The binder covers a mostly helical surface of an anti-anti-sigma regulatory factor from Bacillaceae, where a leucine-rich patch lies within a rim of polar and charged side chains. All structures and effects described here are computed predictions, untested by experiment.

Target sequence: MVPITKGIAILPLIGEVDTERATLLLEETLKKANELKLSHLLFDLSGVMIVDTMVAHQIFKIVDALGLLGVKTILIGIRPEVAQTMIQLGIDFSKITIEANLEQALLGLNLTIDTLG

Starting design, a 70-residue minibinder: SLKERILKLVAEIIKDRRKRGKERKGEDEEQFKALVPVLIDFLGLEDEEEIAAFEAEADKIFEEILNEDD

This is the structural model for those sequences.
């Protein structure tokens, strides 16, 4: 997990995500959210190629848990084939903040490249 | 265990937010208890004995971490 600025970090997800890794992911995100006093966490899914039904639900349950703790999540870098799978699974994207990439997510948070240096 | 570590992290985040003046004490209990069923579902606990053990651990952690400052 990589801090971007005060209260905001990015977590790149690389490779295959299964239920065991999703559980460890929850622990890691909670640990860093507490350590870094996060208000926002960006999940970078650009390295995620395959998503099954259980993994997709696990990711959104992590989003729900963090939201209840006051940590807003933003999903970035979702591949078109992964997005199609999530739609077929009945996932409601209207309740989830999604941006195309890091730059767009930062713009949504009123951050620019100049602000970050 | 991993389940215990997750419960403790959740409780610590809630307690820290209260210390920073973002939550009232009564909201801590409500917030923590709202997360327990979310965590049960996330962890895929379907066996009644596993669910009861997780809930008992959650009650213990609530008392240990969140309920100390009456």
């Amino acid at each position: 997990m990589v801090p971007i600025t005060k209260g905001i970090a990015i977590l790149p997800l690389i490779g295959e995500v299964d239920t065991e890794r999703a559980t460890l992911l929850l622990e890691e995100t909670l640990k860093k959210a507490n350590e870094l006093k996060l208000s926002h966490l960006l999940f970078d899914l650009s390295g995620v190629m395959i998503v099954d039904t259980m993994v997709a639900h696990q990711i959104f349950k992590i989003v729900d848990a963090l939201g209840l703790l006051g940590v807003k999540t933003i999903l970035i870098g979702i591949r078109p084939e992964v997005a199609q799978t999530m739609i077929q699974l009945g996932i409601d994207f209207s309740k989830i903040t999604i941006e195309a990439n890091l730059e767009q997510a930062l713009l949504g948070l009123n951050l620019t490249i100049d602000t970050l240096g | 265990s991993l389940k215990e570590r997750i419960l403790k992290l959740v409780a610590e985040i809630i307690k820290d937010r209260r210390k920073r003046g973002k939550e009232r004490k009564g909201e801590d209990e409500e917030q923590f208890k709202a997360l327990v069923p979310v965590l049960i579902d996330f962890l895929g606990l379907e066996d009644e004995e596993e669910i009861a053990a997780f809930e008992a651990e959650a009650d213990k952690i609530f008392e240990e971490i969140l309920n100390e400052d009456d």

The binder's first helix lays I6, L9, V10 and I13 across a strip that includes target L26, L30 and L69, while R5 pairs with target E27. From the second helix, L35 meets target A65, L68 and L69, and F42 settles among target A22, T23, L26, Q58, K61 and I62. Each trial mutates the working design, the best so far, and is judged against it.

## Trial 1: L39T and L43T

Together, L39T and L43T bring a large predicted loss. These second-helix leucines only graze target L26 and T23, respectively, yet with threonines the binder cannot be placed reliably. Threonine is smaller, more polar and less suited to a helix, so the pair may undermine the structure around binder F42.

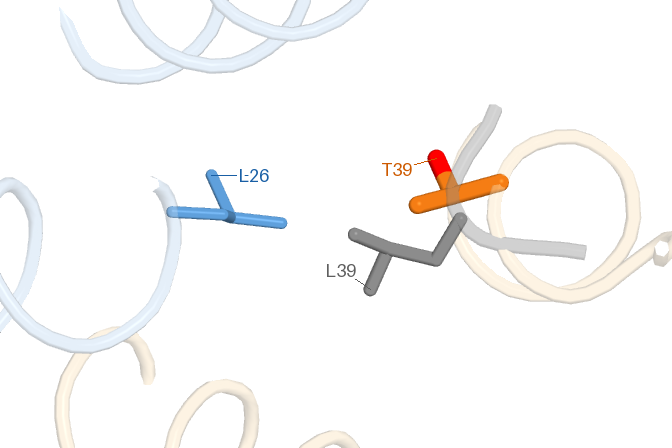
L39T near target L26, with the variant laid onto the earlier design's pose; the old side chain is gray, the new one orange and the target blue. Here and below, any dashes link polar atoms that lie close in one sampled model; only those that persist from model to model count as bonds in the text.

## Trial 2: Q31A

Q31A leaves predicted binding about the same and is not kept. In the second helix, Q31 hydrogen-bonds to the backbone of target L68, whereas alanine makes no lasting contact. The bond seems to be worth little, perhaps because water can satisfy the same groups.

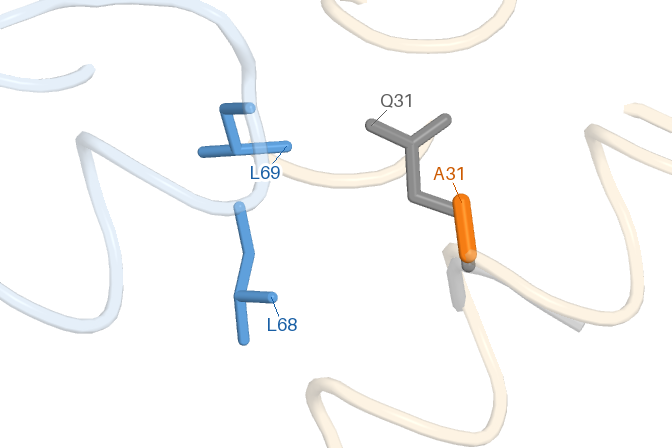
Q31A beside target L68 and L69.

## Trial 3: Q31L and A34R

The variant with Q31L and A34R outperforms the working design in silico, and both mutations are carried forward. L31 trades the hydrogen bond for nonpolar contact with target L68, which binder position 34 only brushes before and after. Elsewhere, binder R17 reaches target L69 and binder D41 hydrogen-bonds to target H57. Leucine against leucine is a plausible source of the gain, but neither mutation is tested alone.

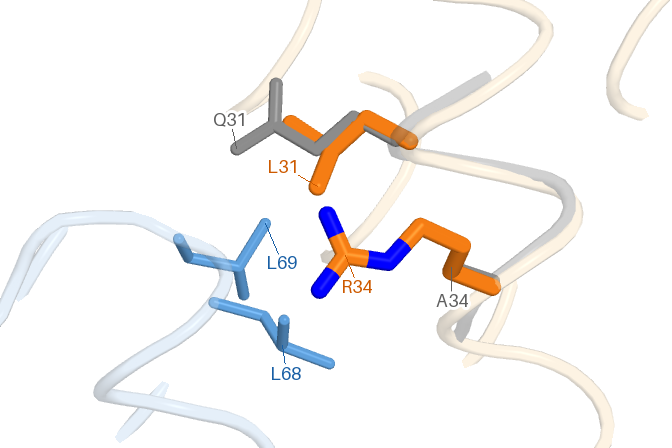
Q31L and A34R with target L68 and L69.

## Trial 4: L9K

L9K makes no appreciable difference in silico, so leucine stays. From the first helix, L9 lies against target E27, L30 and K31; lysine keeps only E27, now with a salt bridge. Binder D16 and R20 also gain hydrogen bonds to target N34, and the new polar contacts may offset the lost packing.

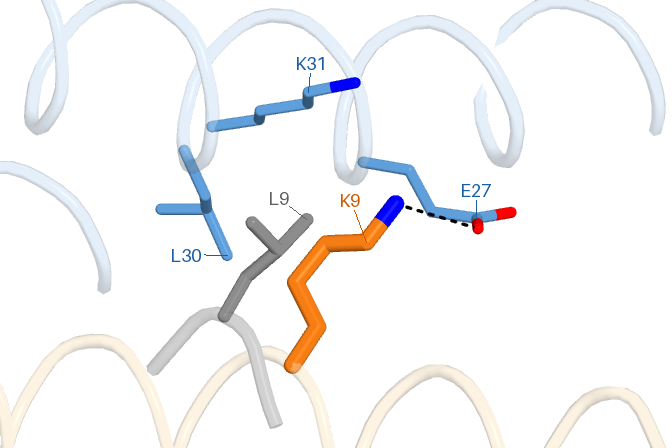
L9K with target E27, L30 and K31.

## Trial 5: R34P and V38Q

Combining R34P with V38Q is predicted to weaken binding greatly. Binder R34 skims target L68 and binder V38 rests on target A65, but the variant has no dependable placement. Proline could disrupt the second helix, and glutamine may fit poorly against a small nonpolar surface; either could be responsible.

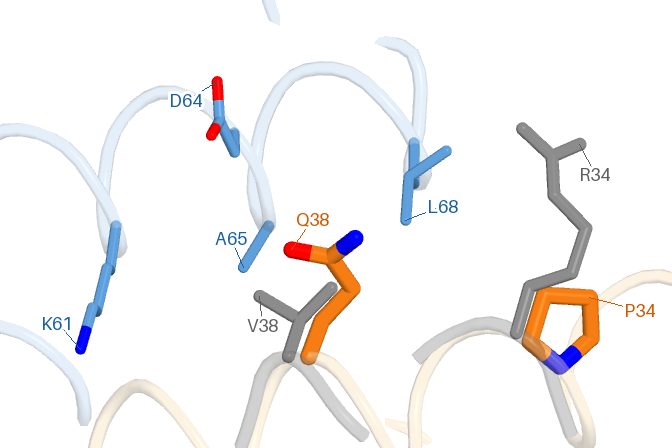
V38Q and R34P with target K61, D64, A65 and L68.

## Trial 6: L66M

L66M gives a predicted gain and joins the working design. This third-helix position has no persistent contact with the target as either residue. Binder V38 gains contact with target K61, while binder L2 loses target E27 and binder V10 loses target L30 and L69. These shifts do not readily explain the improvement.

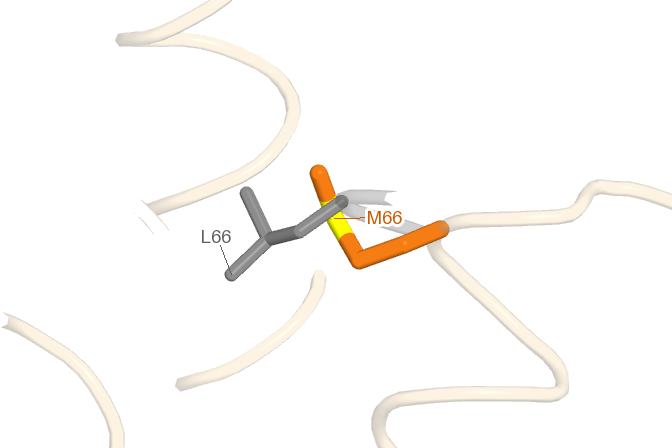
L66M, with no target residue close enough to draw.

## Trial 7: F42M

With F42M, the design underperforms by a wide margin in silico. Methionine still touches target L26, K61 and I62, but the contacts with A22, T23 and Q58 disappear, including the hydrogen bond from the binder's backbone to Q58. A flexible chain apparently cannot fill this pocket as the broad, rigid ring does.

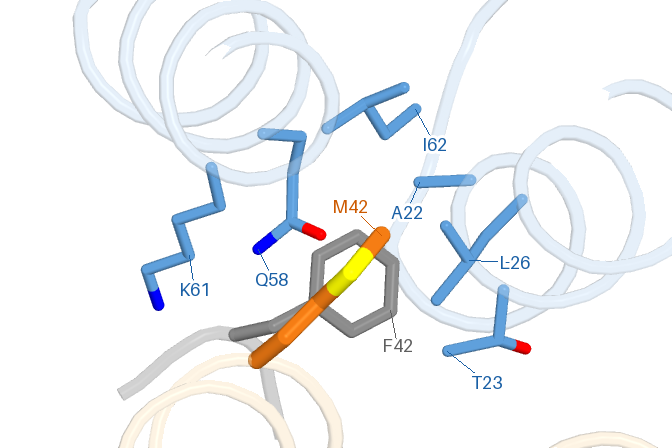
F42M among target A22, T23, L26, Q58, K61 and I62.

## Trial 8: D41K

The charge reversal D41K is roughly neutral in silico and is left behind. On the second helix, D41 forms a salt bridge with target K61; lysine stays in contact but puts like charges together. The bridge probably contributes little, as is common where charges remain exposed to water.

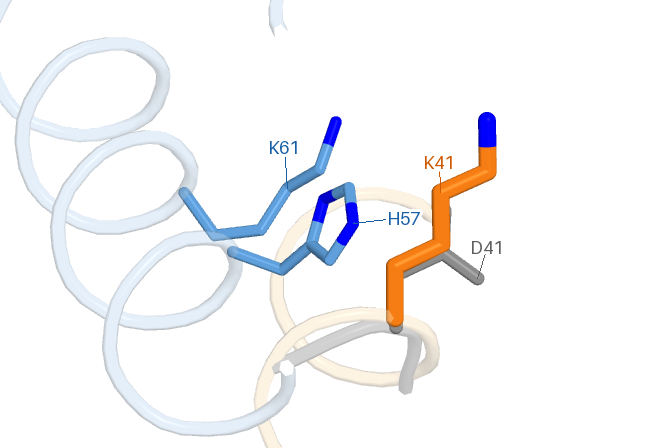
D41K near target H57 and K61.

## Trial 9: I13M and D41R

A large predicted loss follows from I13M with D41R. Binder I13 sits against target L30, N34 and L69, and binder D41 pairs with target K61; after mutation, no convincing complex emerges. Since lysine is tolerated at 41, suspicion falls on losing the branched isoleucine, though arginine or the combination could also be at fault.

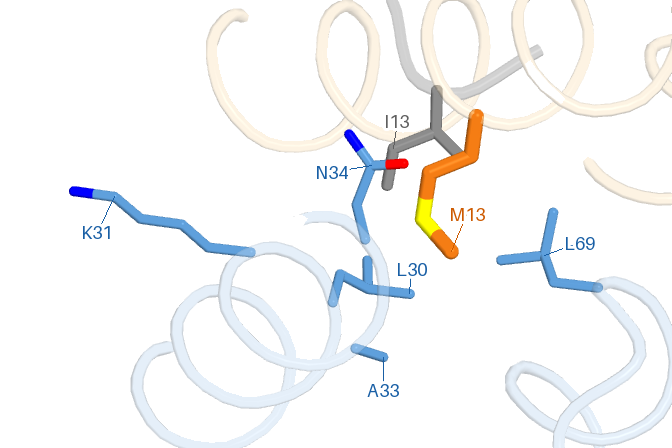
I13M among target L30, K31, A33, N34 and L69.

## Trial 10: F42Y

F42Y is predicted to weaken binding sharply. Tyrosine retains most of the ring's contacts and adds hydrogen bonds to the backbone of target A22 and T23, so the contacts alone hardly account for the loss. Burying the hydroxyl may cost more than those bonds return, or nudge the helix: as with methionine, binder R34 and V38 lose their hold on target L68 and K61, respectively.

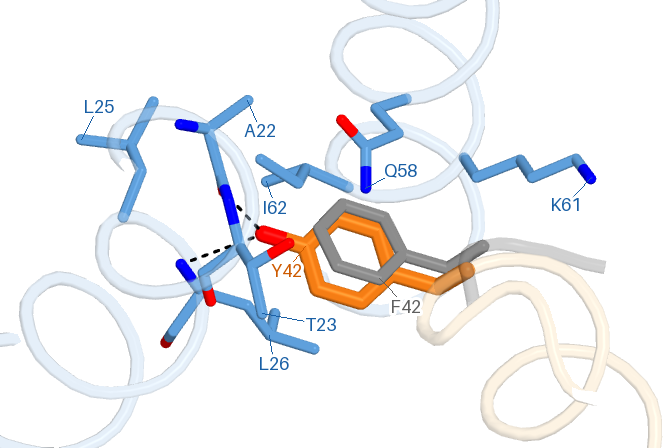
F42Y with target A22, T23, L26, Q58, K61 and I62.

## Trial 11: D16Q

Predicted binding holds about level with D16Q, which is not adopted. In the working design, this first-helix aspartate only grazes target N34, and glutamine makes similarly faint contact with target N34 and K37. Neither seems engaged enough with the rim for the exchange to matter.

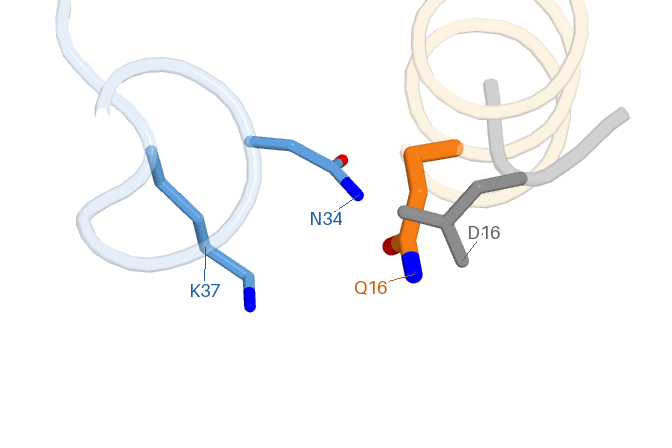
D16Q beside target N34 and K37.

## Trial 12: K19R

K19R yields neither a clear predicted gain nor a loss, and lysine remains. The swap preserves the charge at a first-helix position that makes no stable target contact. Binder L2 and V10 recover the contacts lost in trial 6, but these also return in trials 7 and 11, so they say little about the outcome.

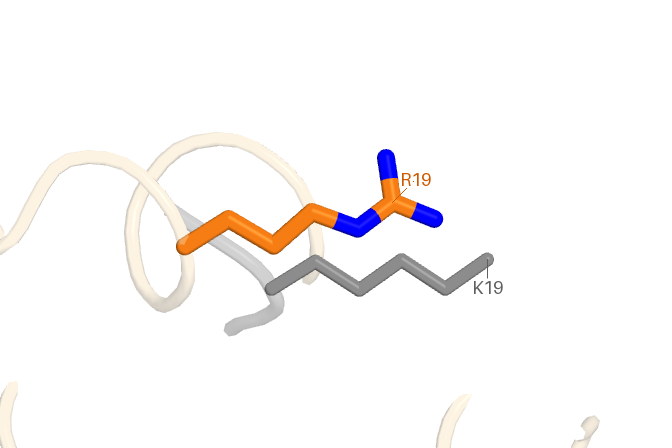
K19R, with no target residue within drawing range.

## Trial 13: E46R and D59E

E46R and D59E together are predicted to strengthen binding, and both enter the working design. Binder position 46 is in a loop and 59 in the third helix, and neither engages the target before or after. The contacts offer no explanation; an effect on the binder's own fold or overall charge is possible.

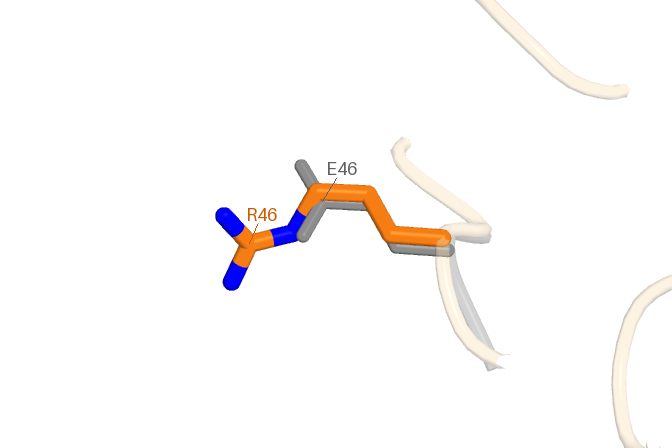
E46R, with no target residue near enough to show.

## Trial 14: I6M and K8R

The pair I6M and K8R performs much like the working design in silico and is set aside. In the first helix, M6 keeps the isoleucine's contact with target L26 and exchanges target E27 for T23, while position 8 stays off the interface. Retaining a nonpolar side chain over L26 may be sufficient.

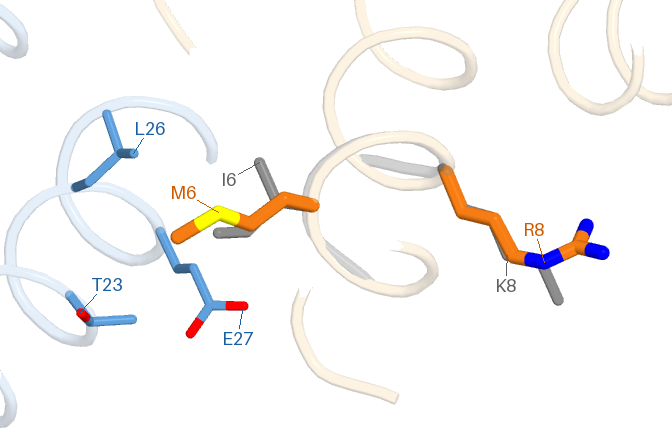
I6M and K8R with target T23, L26 and E27.

## Trial 15: E12P

E12P underperforms severely in silico. Binder E12 has no regular partner on the target, and proline merely brushes target N34. Further along, binder D16 and R20 lose their hydrogen bonds to N34, although D16 gains a salt bridge with target K37. Proline lacks the backbone hydrogen that a helix needs, and probably distorts the first helix next to I13.

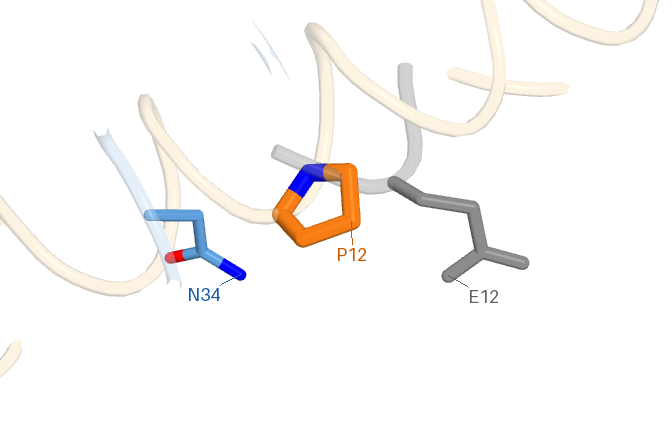
E12P near target N34.

## Trial 16: E23M and R24T

E23M with R24T produces a predicted loss. These binder loop positions make no sustained target contact in either form, but binder D16 and R20 let go of target N34, and R20 of target K37, despite added packing earlier in the helix. The charged loop residues may help position the end of the first helix.

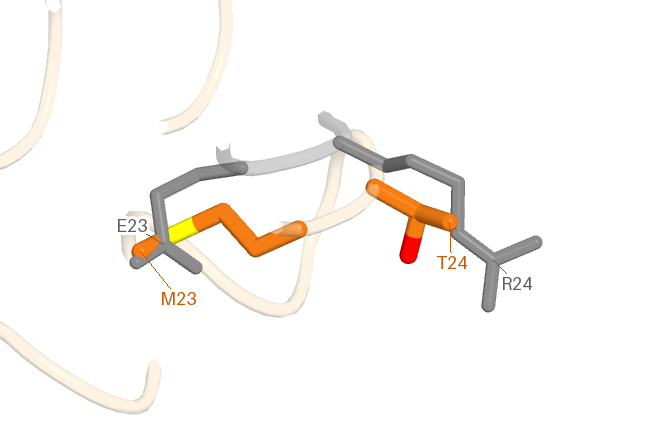
E23M and R24T, with no target residue close enough to appear.

## Trial 17: R34K and L39F

R34K plus L39F leaves predicted binding essentially unchanged, and neither is retained. Lysine leans on target L68 as arginine does, while F39 turns a glancing contact with target L26 into fuller packing against L26 and L30. There appears to be room for a larger hydrophobic residue, though the pair brings no net benefit.

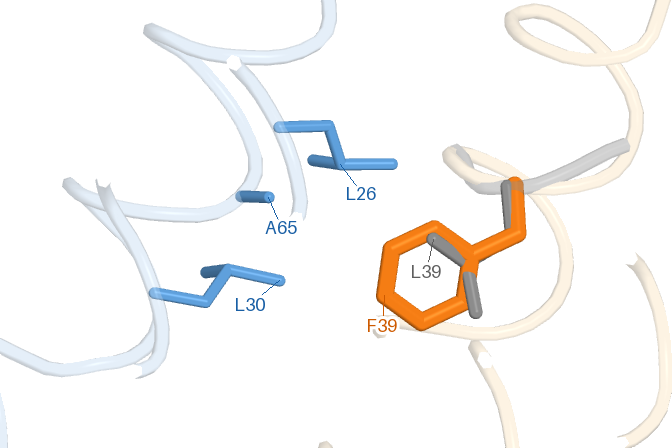
L39F with target L26, L30 and A65.

## Trial 18: L9W and V38D

For L9W with V38D, the predicted loss is large. Binder L9 lies along target E27, L30 and K31, and binder V38 against target K61, D64 and A65; the variant finds no reliable position on the target. Tryptophan may be too bulky where flexible lysine is tolerated, and aspartate would bring a negative charge near target D64. Their effects cannot be separated.

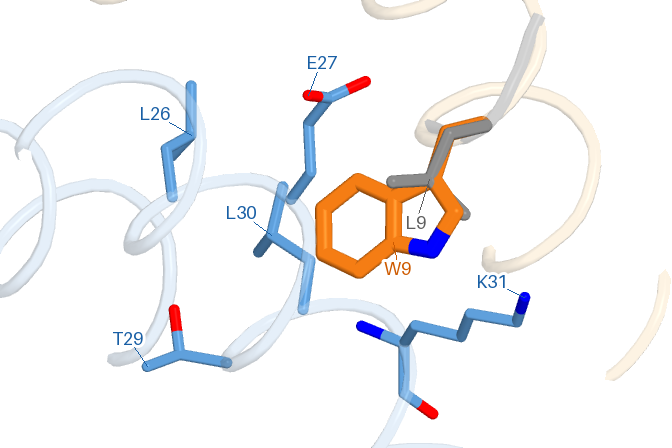
L9W, laid onto the earlier design's pose, with target L26, E27, T29, L30 and K31.

## What this target asks of a binder

The best design comes from trial 13 and carries Q31L, A34R, E46R, D59E and L66M. It far outperforms the starting design in silico, and its interface is predicted with confidence.

Final sequence: SLKERILKLVAEIIKDRRKRGKERKGEDEELFKRLVPVLIDFLGLRDEEEIAAFEAEAEKIFEEIMNEDD

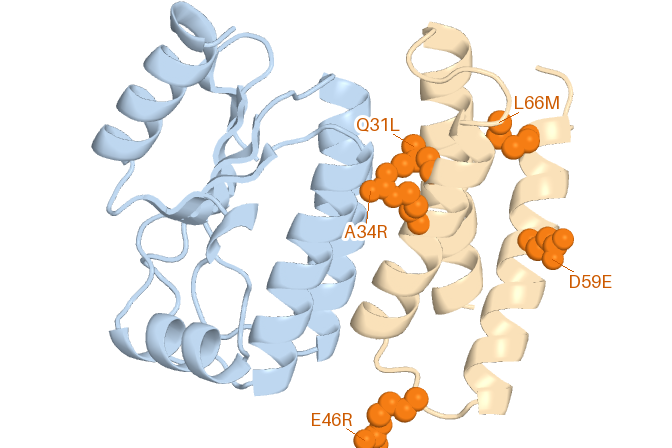
The final complex, with the target pale blue, the binder pale orange and the side chains that differ from the start as orange spheres.

The predictions favor two intact helices that cover the target's leucines with nonpolar side chains. The clearest preference is for phenylalanine at binder position 42, where both methionine and tyrosine fare much worse. Binder I6, L9 and I13 cover target L26, L30 and L69, while binder L31, L35 and V38 cover the surface around target A65 and L68. There is some latitude for lysine at 9 and, within the pairs tried, methionine at 6 and phenylalanine at 39.

At the rim, binder R5 pairs with target E27, binder D16 and R20 hydrogen-bond to target N34, and binder R17 and R34 lean on target L69 and L68. The charges at binder positions 16 and 41 appear negotiable, and extra hydrogen bonds do not ensure a predicted gain. Positions away from the interface also deserve attention, since changes there can help or hurt.

The predictions disfavor proline within the contacting helices. They also argue for keeping binder positions 38, 39 and 43 nonpolar, retaining isoleucine at 13 and avoiding great bulk at 9, although that evidence comes entirely from paired mutations.